Designing a minibinder against an NTF2 family protein

The site on this nuclear transport factor 2 family protein from Gammaproteobacteria mixes aromatic and aliphatic side chains with acids, bases and small polar groups. A binder must cover the greasy parts without burying charges or hydrogen-bonding groups that then have no partner. All structures and binding outcomes described here were computed, and none was measured.

Target sequence: MYRIFLTLLLQFVVSINSQASTEVEVFEPIDKLFAAISNVKHQDMRATVTESFVLLEDGEVWTIEDLISVVSPSEYARTNFFSIINIETMNDIALVNYWNKANFDNKKSSEDVIWLESAVIKKVNGMWLILQMHSTRLEPNAVSENVVFTQQKI

Starting binder sequence: MSRRELRELMLEIYDIIRPPIDEIEEPLEEIEEENGGEETEETKEIEEELDEIEKELMKVYSEYEYII

Modelled complex:
Amino acid sequence: MYRIFLTLLLQFVVSINSQASTEVEVFEPIDKLFAAISNVKHQDMRATVTESFVLLEDGEVWTIEDLISVVSPSEYARTNFFSIINIETMNDIALVNYWNKANFDNKKSSEDVIWLESAVIKKVNGMWLILQMHSTRLEPNAVSENVVFTQQKI
Amino acid sequence: MSRRELRELMLEIYDIIRPPIDEIEEPLEEIEEENGGEETEETKEIEEELDEIEKELMKVYSEYEYII
Repeated sequence: MYRIFLTLLLQFVVSINSQASTEVEVFEPIDKLFAAISNVKHQDMRATVTESFVLLEDGEVWTIEDLISVVSPSEYARTNFFSIINIETMNDIALVNYWNKANFDNKKSSEDVIWLESAVIKKVNGMWLILQMHSTRLEPNAVSENVVFTQQKI
Repeated sequence: MSRRELRELMLEIYDIIRPPIDEIEEPLEEIEEENGGEETEETKEIEEELDEIEKELMKVYSEYEYII
């Protein structure tokens, strides 16, 4: 009787740990994309997305090359911070909703810009890659005070 | 005109207007240095006008440069 209970308890613990690991893996390509943007590493940006990647930006439809075309050296250092709203994973597809804050700093001035974003992540050959993103820029007062931002891992 | 073309135009305008502002700021710093590090009434007024212009220019820059 207790051996069956211990087996079920172990399976439950393994399931919880597996779910947490999956959420980290699903968000990793998003982390990597924004790190590549901050470091102006175009090939690293390409490596985070599927071949059919689409970004919905400013009422336009962008490819990864369109996004790359506006990522260039700047006097402002960009640092991103995220707050995950939810992640829903179904087989090899994940839906990710999150707040995205970027700080832009040039030692003279500093500015925060915030977007509300969604992403579809697809597992391709064992790797989670970004299939689609949609980004909506927000006014500073549109952010709920409950949102807690965590600095991205570079 | 696409949003990307508008972005390029607005950032080009920023690049045209920004250098003249910097050229005005350098002499103001020299005047204040010669005045013992203190503002004069004239440098204070000019700096206030420049601050307002820089604020509006930064709004343009932020709207078009910062993406995703």

The starting design, a helical minibinder of 68 residues, could not be placed on the target with confidence. Each mutant was made from the best design so far and compared with it, and all edits are to the binder.

Mutant 1. D22N/E54N left predicted binding essentially unchanged. An acid on each of the two helices became a neutral amide, but the binder still had no reliable position on the target. Removing these two charges was not enough, and the starting design stayed in place.

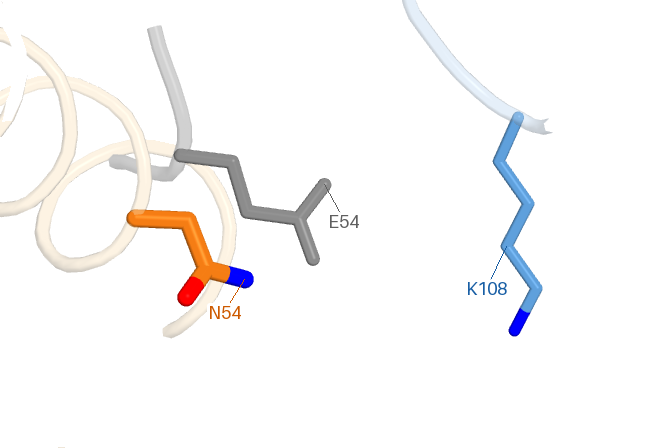
E54N beside target K108, with the old side chain in gray, the new one in orange and target residues in blue. Dashes in these pictures mark polar contacts in a single prediction; the text counts only contacts that most of the models share.

Mutant 2. R4T/Y61A was disfavored by the calculation. It removed a long cation from helix 1 and an aromatic ring from helix 2. Neither design had a trustworthy pose, so no particular contact could be blamed. The edits were dropped.

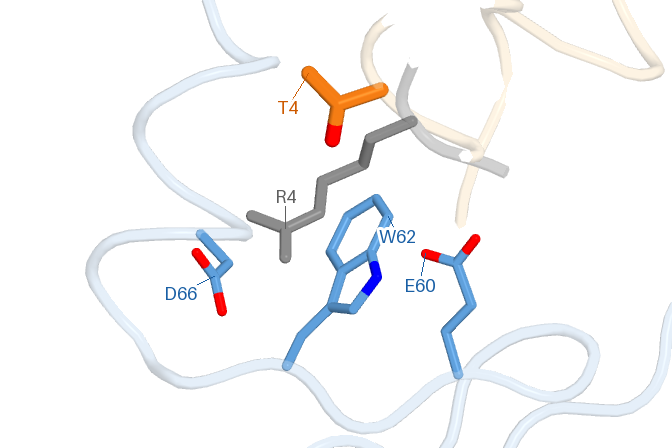
R4T with target E60, W62 and D66.

Mutant 3. R3F/I68V made no appreciable difference to predicted binding. Putting a ring near the start of helix 1 and trimming the last residue left the binding mode as uncertain as before, and neither edit was kept.

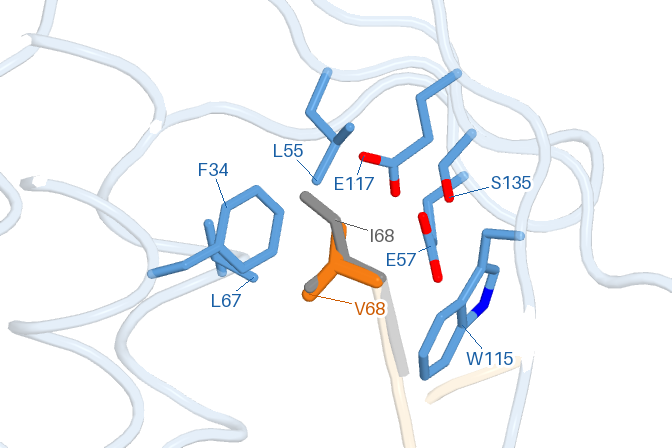
I68V among target residues including F34, L55, L67 and W115.

Mutant 4. D22N/E63K/I67P came out ahead in the prediction, and a confident pose appeared. In the binder's C-terminal loop, P67 nestled against target L55, E57, W62 and L67, while its backbone hydrogen-bonded to target W115 and S135. K63 on helix 2 lay against target R137, and N22 on helix 1 only grazed target E75. Proline restricts the backbone and may have held the tail in a shape that fitted this largely hydrophobic patch, although this mutant alone could not apportion the credit. All three edits were carried forward.

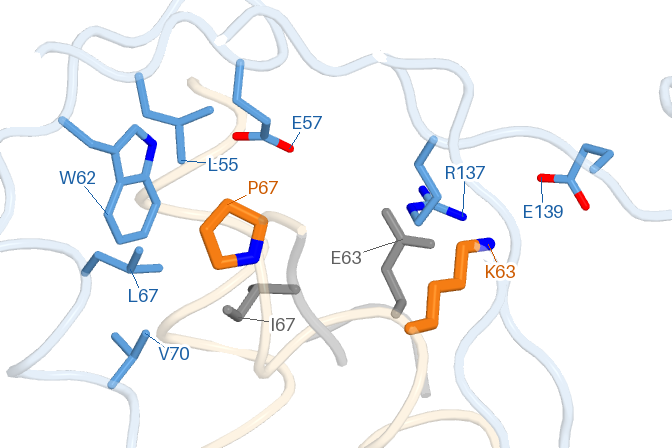
I67P and E63K with target residues including L55, E57, W62, L67 and R137.

Mutant 5. R18L was predicted to weaken binding. On helix 1, R18 had lain along target E75 and formed a salt bridge with it, whereas leucine hardly reached that residue. Binder M58 also shifted from target D105 and N106 toward F104. The likeliest cost was the lost ion pair, since a hydrocarbon offers nothing to a carboxylate. Arginine was retained.

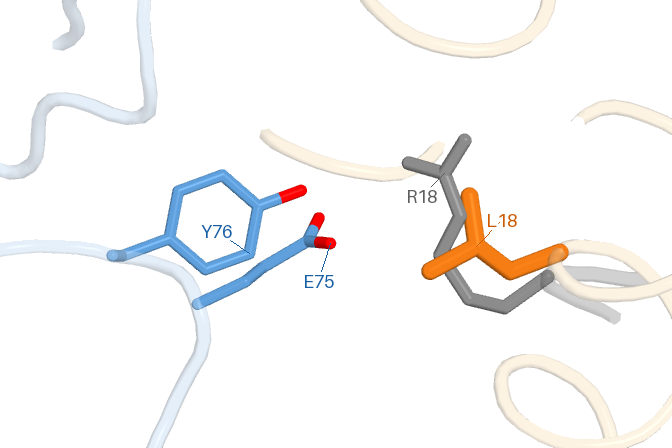
R18L with target E75 and Y76.

Mutant 6. With R3M/P67I, predicted binding was sharply reduced, and the pose was no longer reliable. Methionine could not reproduce the salt bridge from R3 to target D58, and isoleucine undid the proline in the tail. Either loss could have contributed, but the return of isoleucine fitted the idea that hydrophobicity alone was insufficient at position 67. The mutant was discarded.

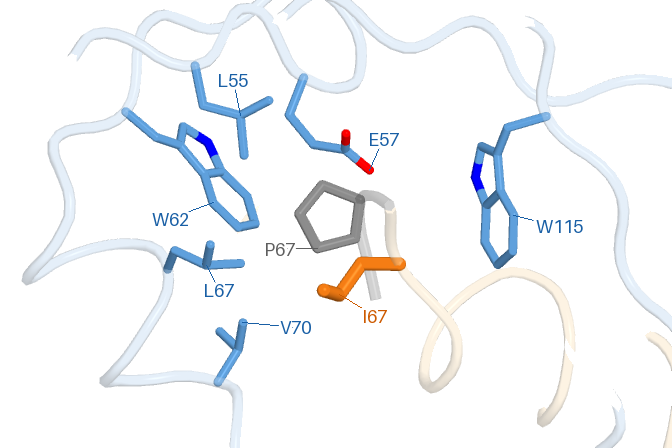
P67I with target residues including L55, W62, L67 and W115.

Mutant 7. Y61E came out behind in the prediction. The tyrosine on helix 2 had packed against target S74, Y76 and F104 and hydrogen-bonded to S74. Glutamate touched only Y76, to which it made a hydrogen bond, and binder Y14 lost its own packing on that ring. A new polar bond apparently could not replace a broad aromatic surface, so Y61 stayed.

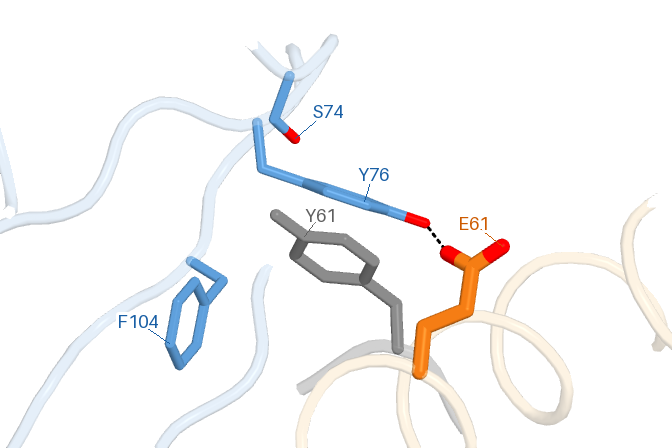
Y61E with target S74, Y76 and F104.

Mutant 8. R3M/K63N/P67Y was strongly disfavored by the calculation, and the binder again lacked a dependable pose. The edits removed the side chains that had met target D58, R137 and the patch around W62. Because this mutant shared R3M with mutant 6, it still did not separate the role of the arginine from that of the proline. None of the edits was kept.

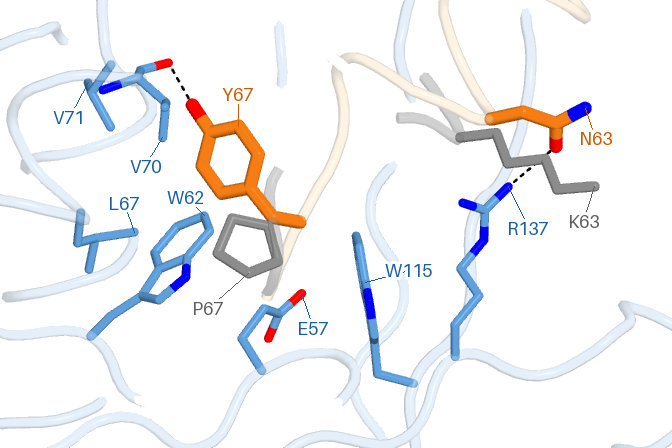
P67Y and K63N with target residues including W62, L67, W115 and R137.

Mutant 9. M58I/E65K, both on helix 2, improved predicted binding. Like methionine, I58 packed against target Y76, S109, S110 and E111, but it exchanged D105 and N106 for the more hydrophobic F104. E65 had merely brushed target V70 and S72, while K65 hydrogen-bonded to S72 and to the backbone of V70. Lysine can donate to a backbone carbonyl, which a charged glutamate cannot. Binder R18 and E54 also gained hydrogen bonds to target Y76. Either edit may have supplied the gain, and both were carried forward.

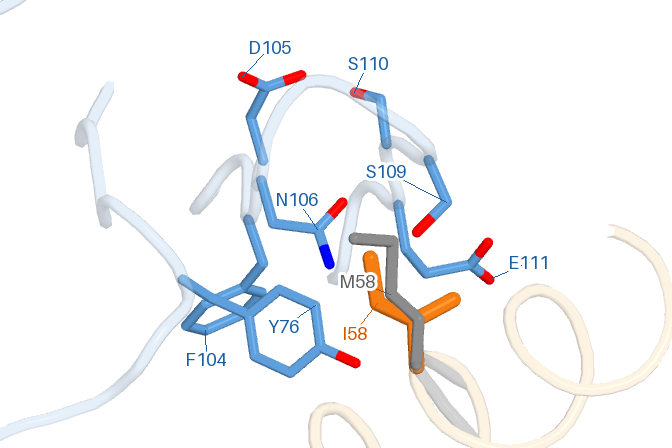
M58I with target residues including Y76, F104, S109 and E111.

Mutant 10. For K59N/S62I, the prediction was weaker binding. On helix 2, N59 traded a faint contact with target E111 for a hydrogen bond to R137, and I62 added target V113 to the serine's contacts with F104 and E111. However, binder R18 and E54 lost their hydrogen bonds to target Y76, and R18 moved near the like charge of target K108. The bulkier residue at 62 may have nudged the helices out of their preferred position. Both edits were dropped.

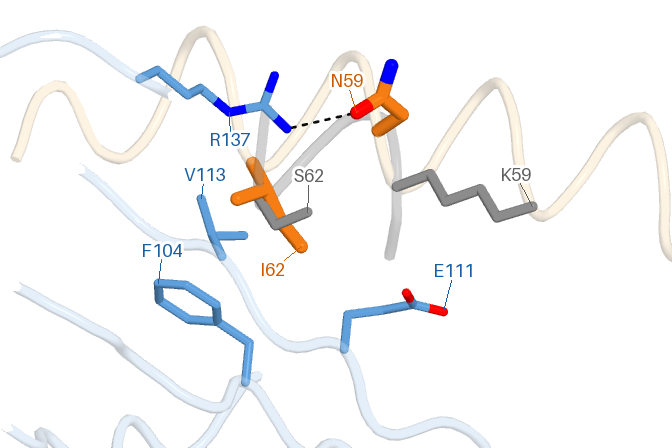
S62I and K59N with target F104, E111, V113 and R137.

Mutant 11. R3H/R4H/R18N reduced predicted binding. H3 still touched target D58 but made no salt bridge, and H4 preserved the backbone hydrogen bond to target E60. N18 hydrogen-bonded to target E75, giving up both the ion pair and the bond to Y76. Shorter, largely neutral side chains probably suited these acidic partners less well, and the three arginines of helix 1 were retained.

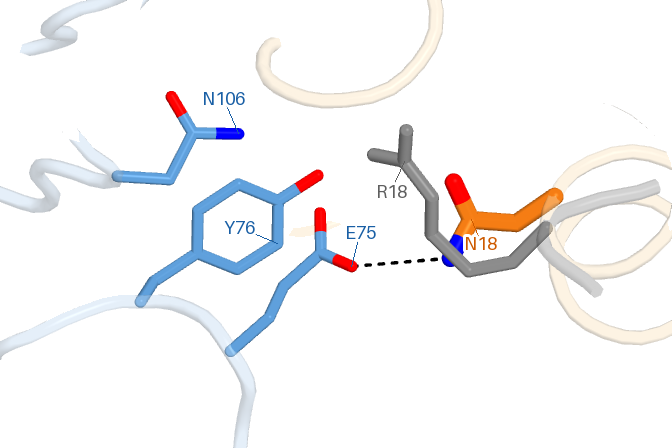
R18N with target E75, Y76 and N106.

Mutant 12. E54T left predicted binding about where it was. The glutamate on helix 2 had hydrogen-bonded to target Y76, N106 and S109, whereas threonine only skimmed S109. Elsewhere, binder R4 gained packing on target W62 and R18 lost its bond to Y76. The glutamate's bonds seemed to be worth little overall, perhaps because water could serve those groups equally well. The edit was not adopted.

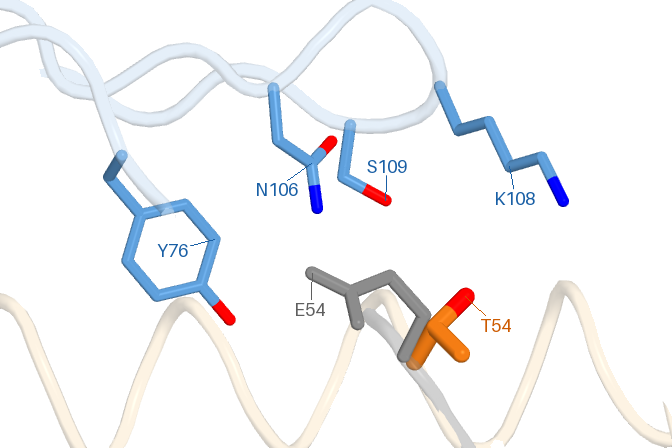
E54T with target Y76, N106, K108 and S109.

Mutant 13. S2H/R3N/R18N fell behind in the prediction. Position 2 made no lasting contact with either side chain. N3 hydrogen-bonded to the backbone of target D58 and touched E60, and N18 hydrogen-bonded to target E75, but both salt bridges were gone. A new one between binder E54 and target K108 did not rescue the mutant, which was discarded. As in mutant 11, neutral groups appeared to be poor substitutes for these arginines.

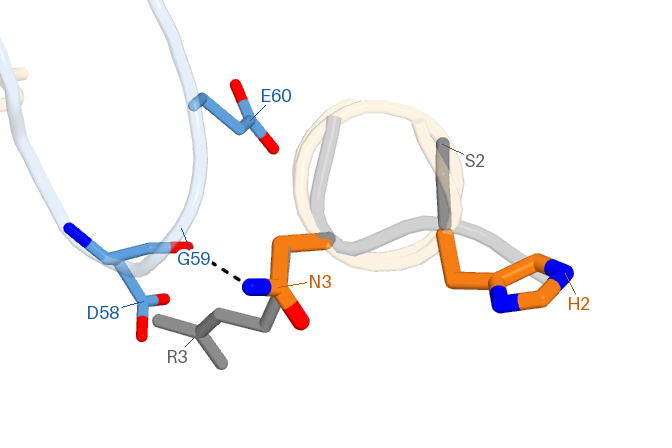
R3N and S2H with target D58, G59 and E60.

Mutant 14. Y14F/I58V was neither favored nor disfavored by the calculation. On helix 1, F14 lost the tyrosine's hydrogen bond to target E75 but still packed against Y76. The smaller V58 kept target Y76, S109 and E111 while losing F104 and S110. Both positions seemed to tolerate modest trimming, and the best design so far stood.

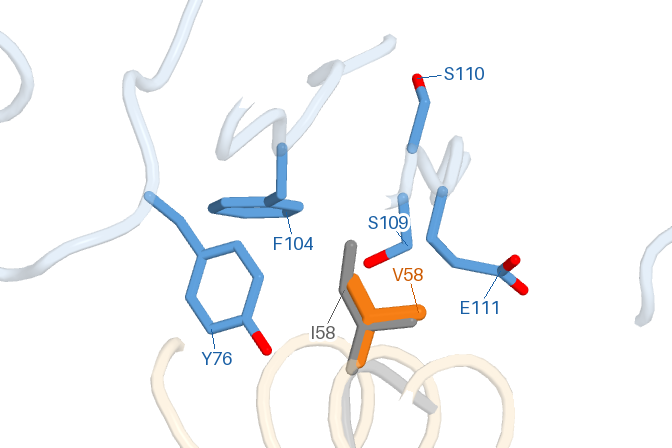
I58V with target Y76, F104, S109, S110 and E111.

Mutant 15. P67L was predicted to weaken binding greatly. The leucine still met target E57 and W62 and kept the backbone bond to W115, but lost target L55, L67 and the bond to S135. Binder R7 switched its salt bridge from target E57 to E60, and R18 and E54 lost their bonds to target Y76. This single edit isolated the importance of proline, whose compact ring and constrained backbone probably seated the whole tail. P67 was retained.

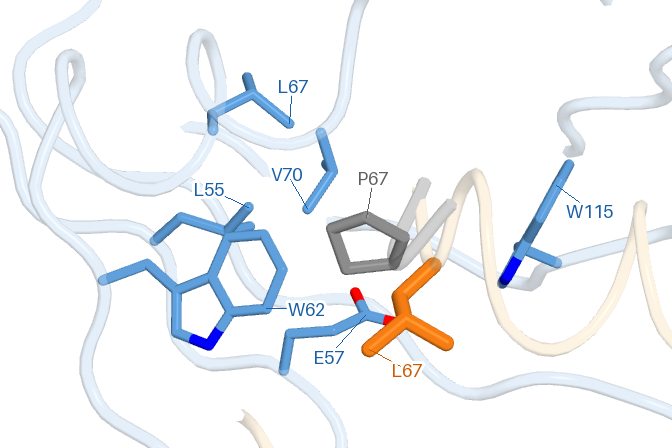
P67L with target L55, E57, W62, L67, V70 and W115.

Mutant 16. E54N was favored by the calculation. Asparagine gave up the glutamate's hydrogen bonds to target Y76, N106 and S109 and only lightly touched K108 and S109. Binder E29 gained a salt bridge with target K108, and R4 gained packing on target W62. Threonine had produced similar losses and the same R4 contact with no predicted benefit, so the contacts did not clearly explain this result. The edit, which had made no evident difference in the unplaced binder of mutant 1, was carried forward.

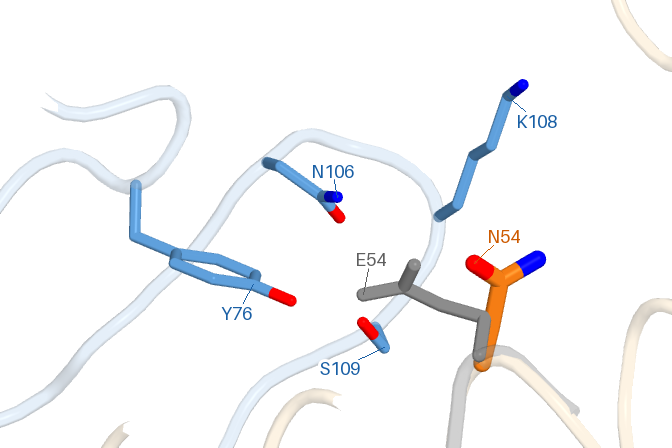
E54N with target Y76, N106, K108 and S109.

Mutant 17. After P19A/E32I, predicted binding was effectively unchanged. Neither helix 1 position had a persistent contact with the target before or after, which fitted the outcome, although neighboring R18 packed less against target E75. The edits were not kept.

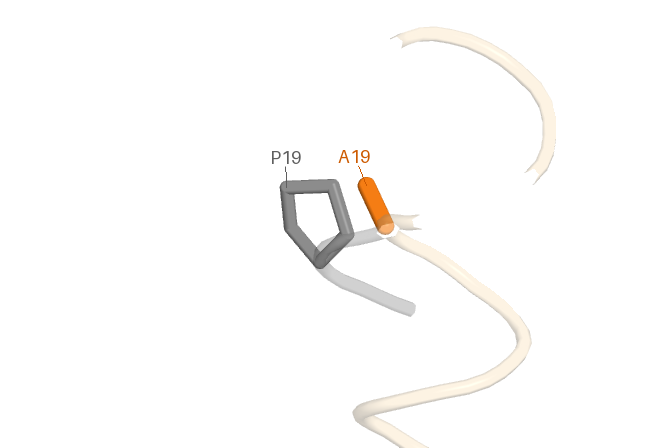
P19A, with no target residue near enough to be drawn.

Mutant 18. Y14H/E25D was predicted to strengthen binding. On helix 1, H14 kept the tyrosine's packing and hydrogen bond with target Y76 but released E75. The shorter D25 preserved the salt bridge to target K108 without the glutamate's packing. Binder N22 gained a hydrogen bond to target E75 and R18 regained one to Y76, while E29 lost its bridge to K108. The smaller side chains may have let this polar network settle better, though their separate effects were unknown. Both were kept.

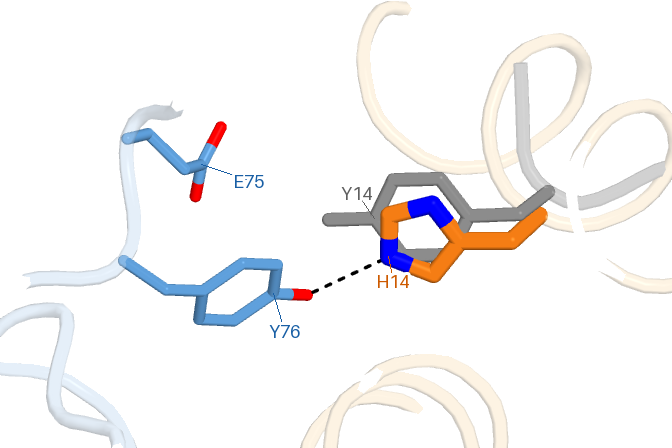
Y14H with target E75 and Y76.

Mutant 18 was the best design overall. It carried Y14H/D22N/E25D/E54N/M58I/E63K/E65K/I67P, had a confidently modelled interface and came out far ahead of the start in predicted binding.

Final binder sequence: MSRRELRELMLEIHDIIRPPINEIDEPLEEIEEENGGEETEETKEIEEELDEINKELIKVYSKYKYPI

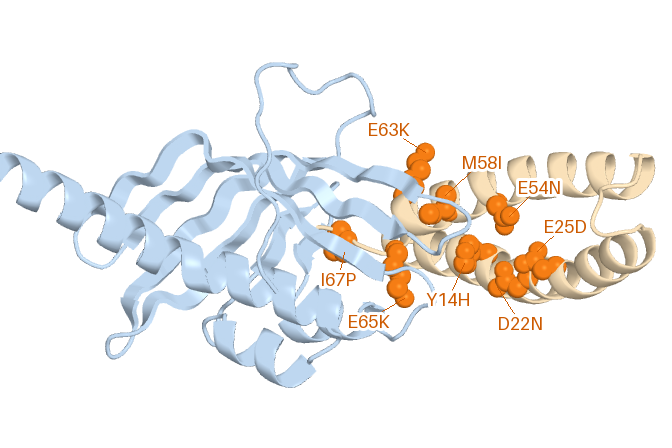
The final complex, with the target in pale blue, the binder in pale orange and the side chains that differ from the start as orange spheres.

Above all, the predictions favored proline at binder position 67, against target L55, W62 and L67, with its backbone bonded to W115 and S135. Its neighbors extended this anchor in the final model, with Y66 on target I37, R78 and F104, and I68 on target F34, I37, L55 and L67. Along helix 2, the favored designs had an aromatic at 61 and a branched aliphatic at 58 covering target Y76 and F104, a small serine at 62, and a lysine at 65 bonding to target V70 and S72. At 54, asparagine was preferred to glutamate or threonine for unclear reasons.

On helix 1, the predictions favored arginines facing the target's acids, most clearly R18 at E75, with weaker evidence for R3 at D58. In the final model, binder R4 also paired with target E60 and D66, and R7 with target E57. A ring at 14 against target Y76 and an acid at 25 near target K108 completed that face. The changes to avoid, by these calculations, were replacing P67 with a larger hydrophobic residue, exchanging Y61 for an acid, removing the charge at 18 and, less certainly, adding bulk at 62.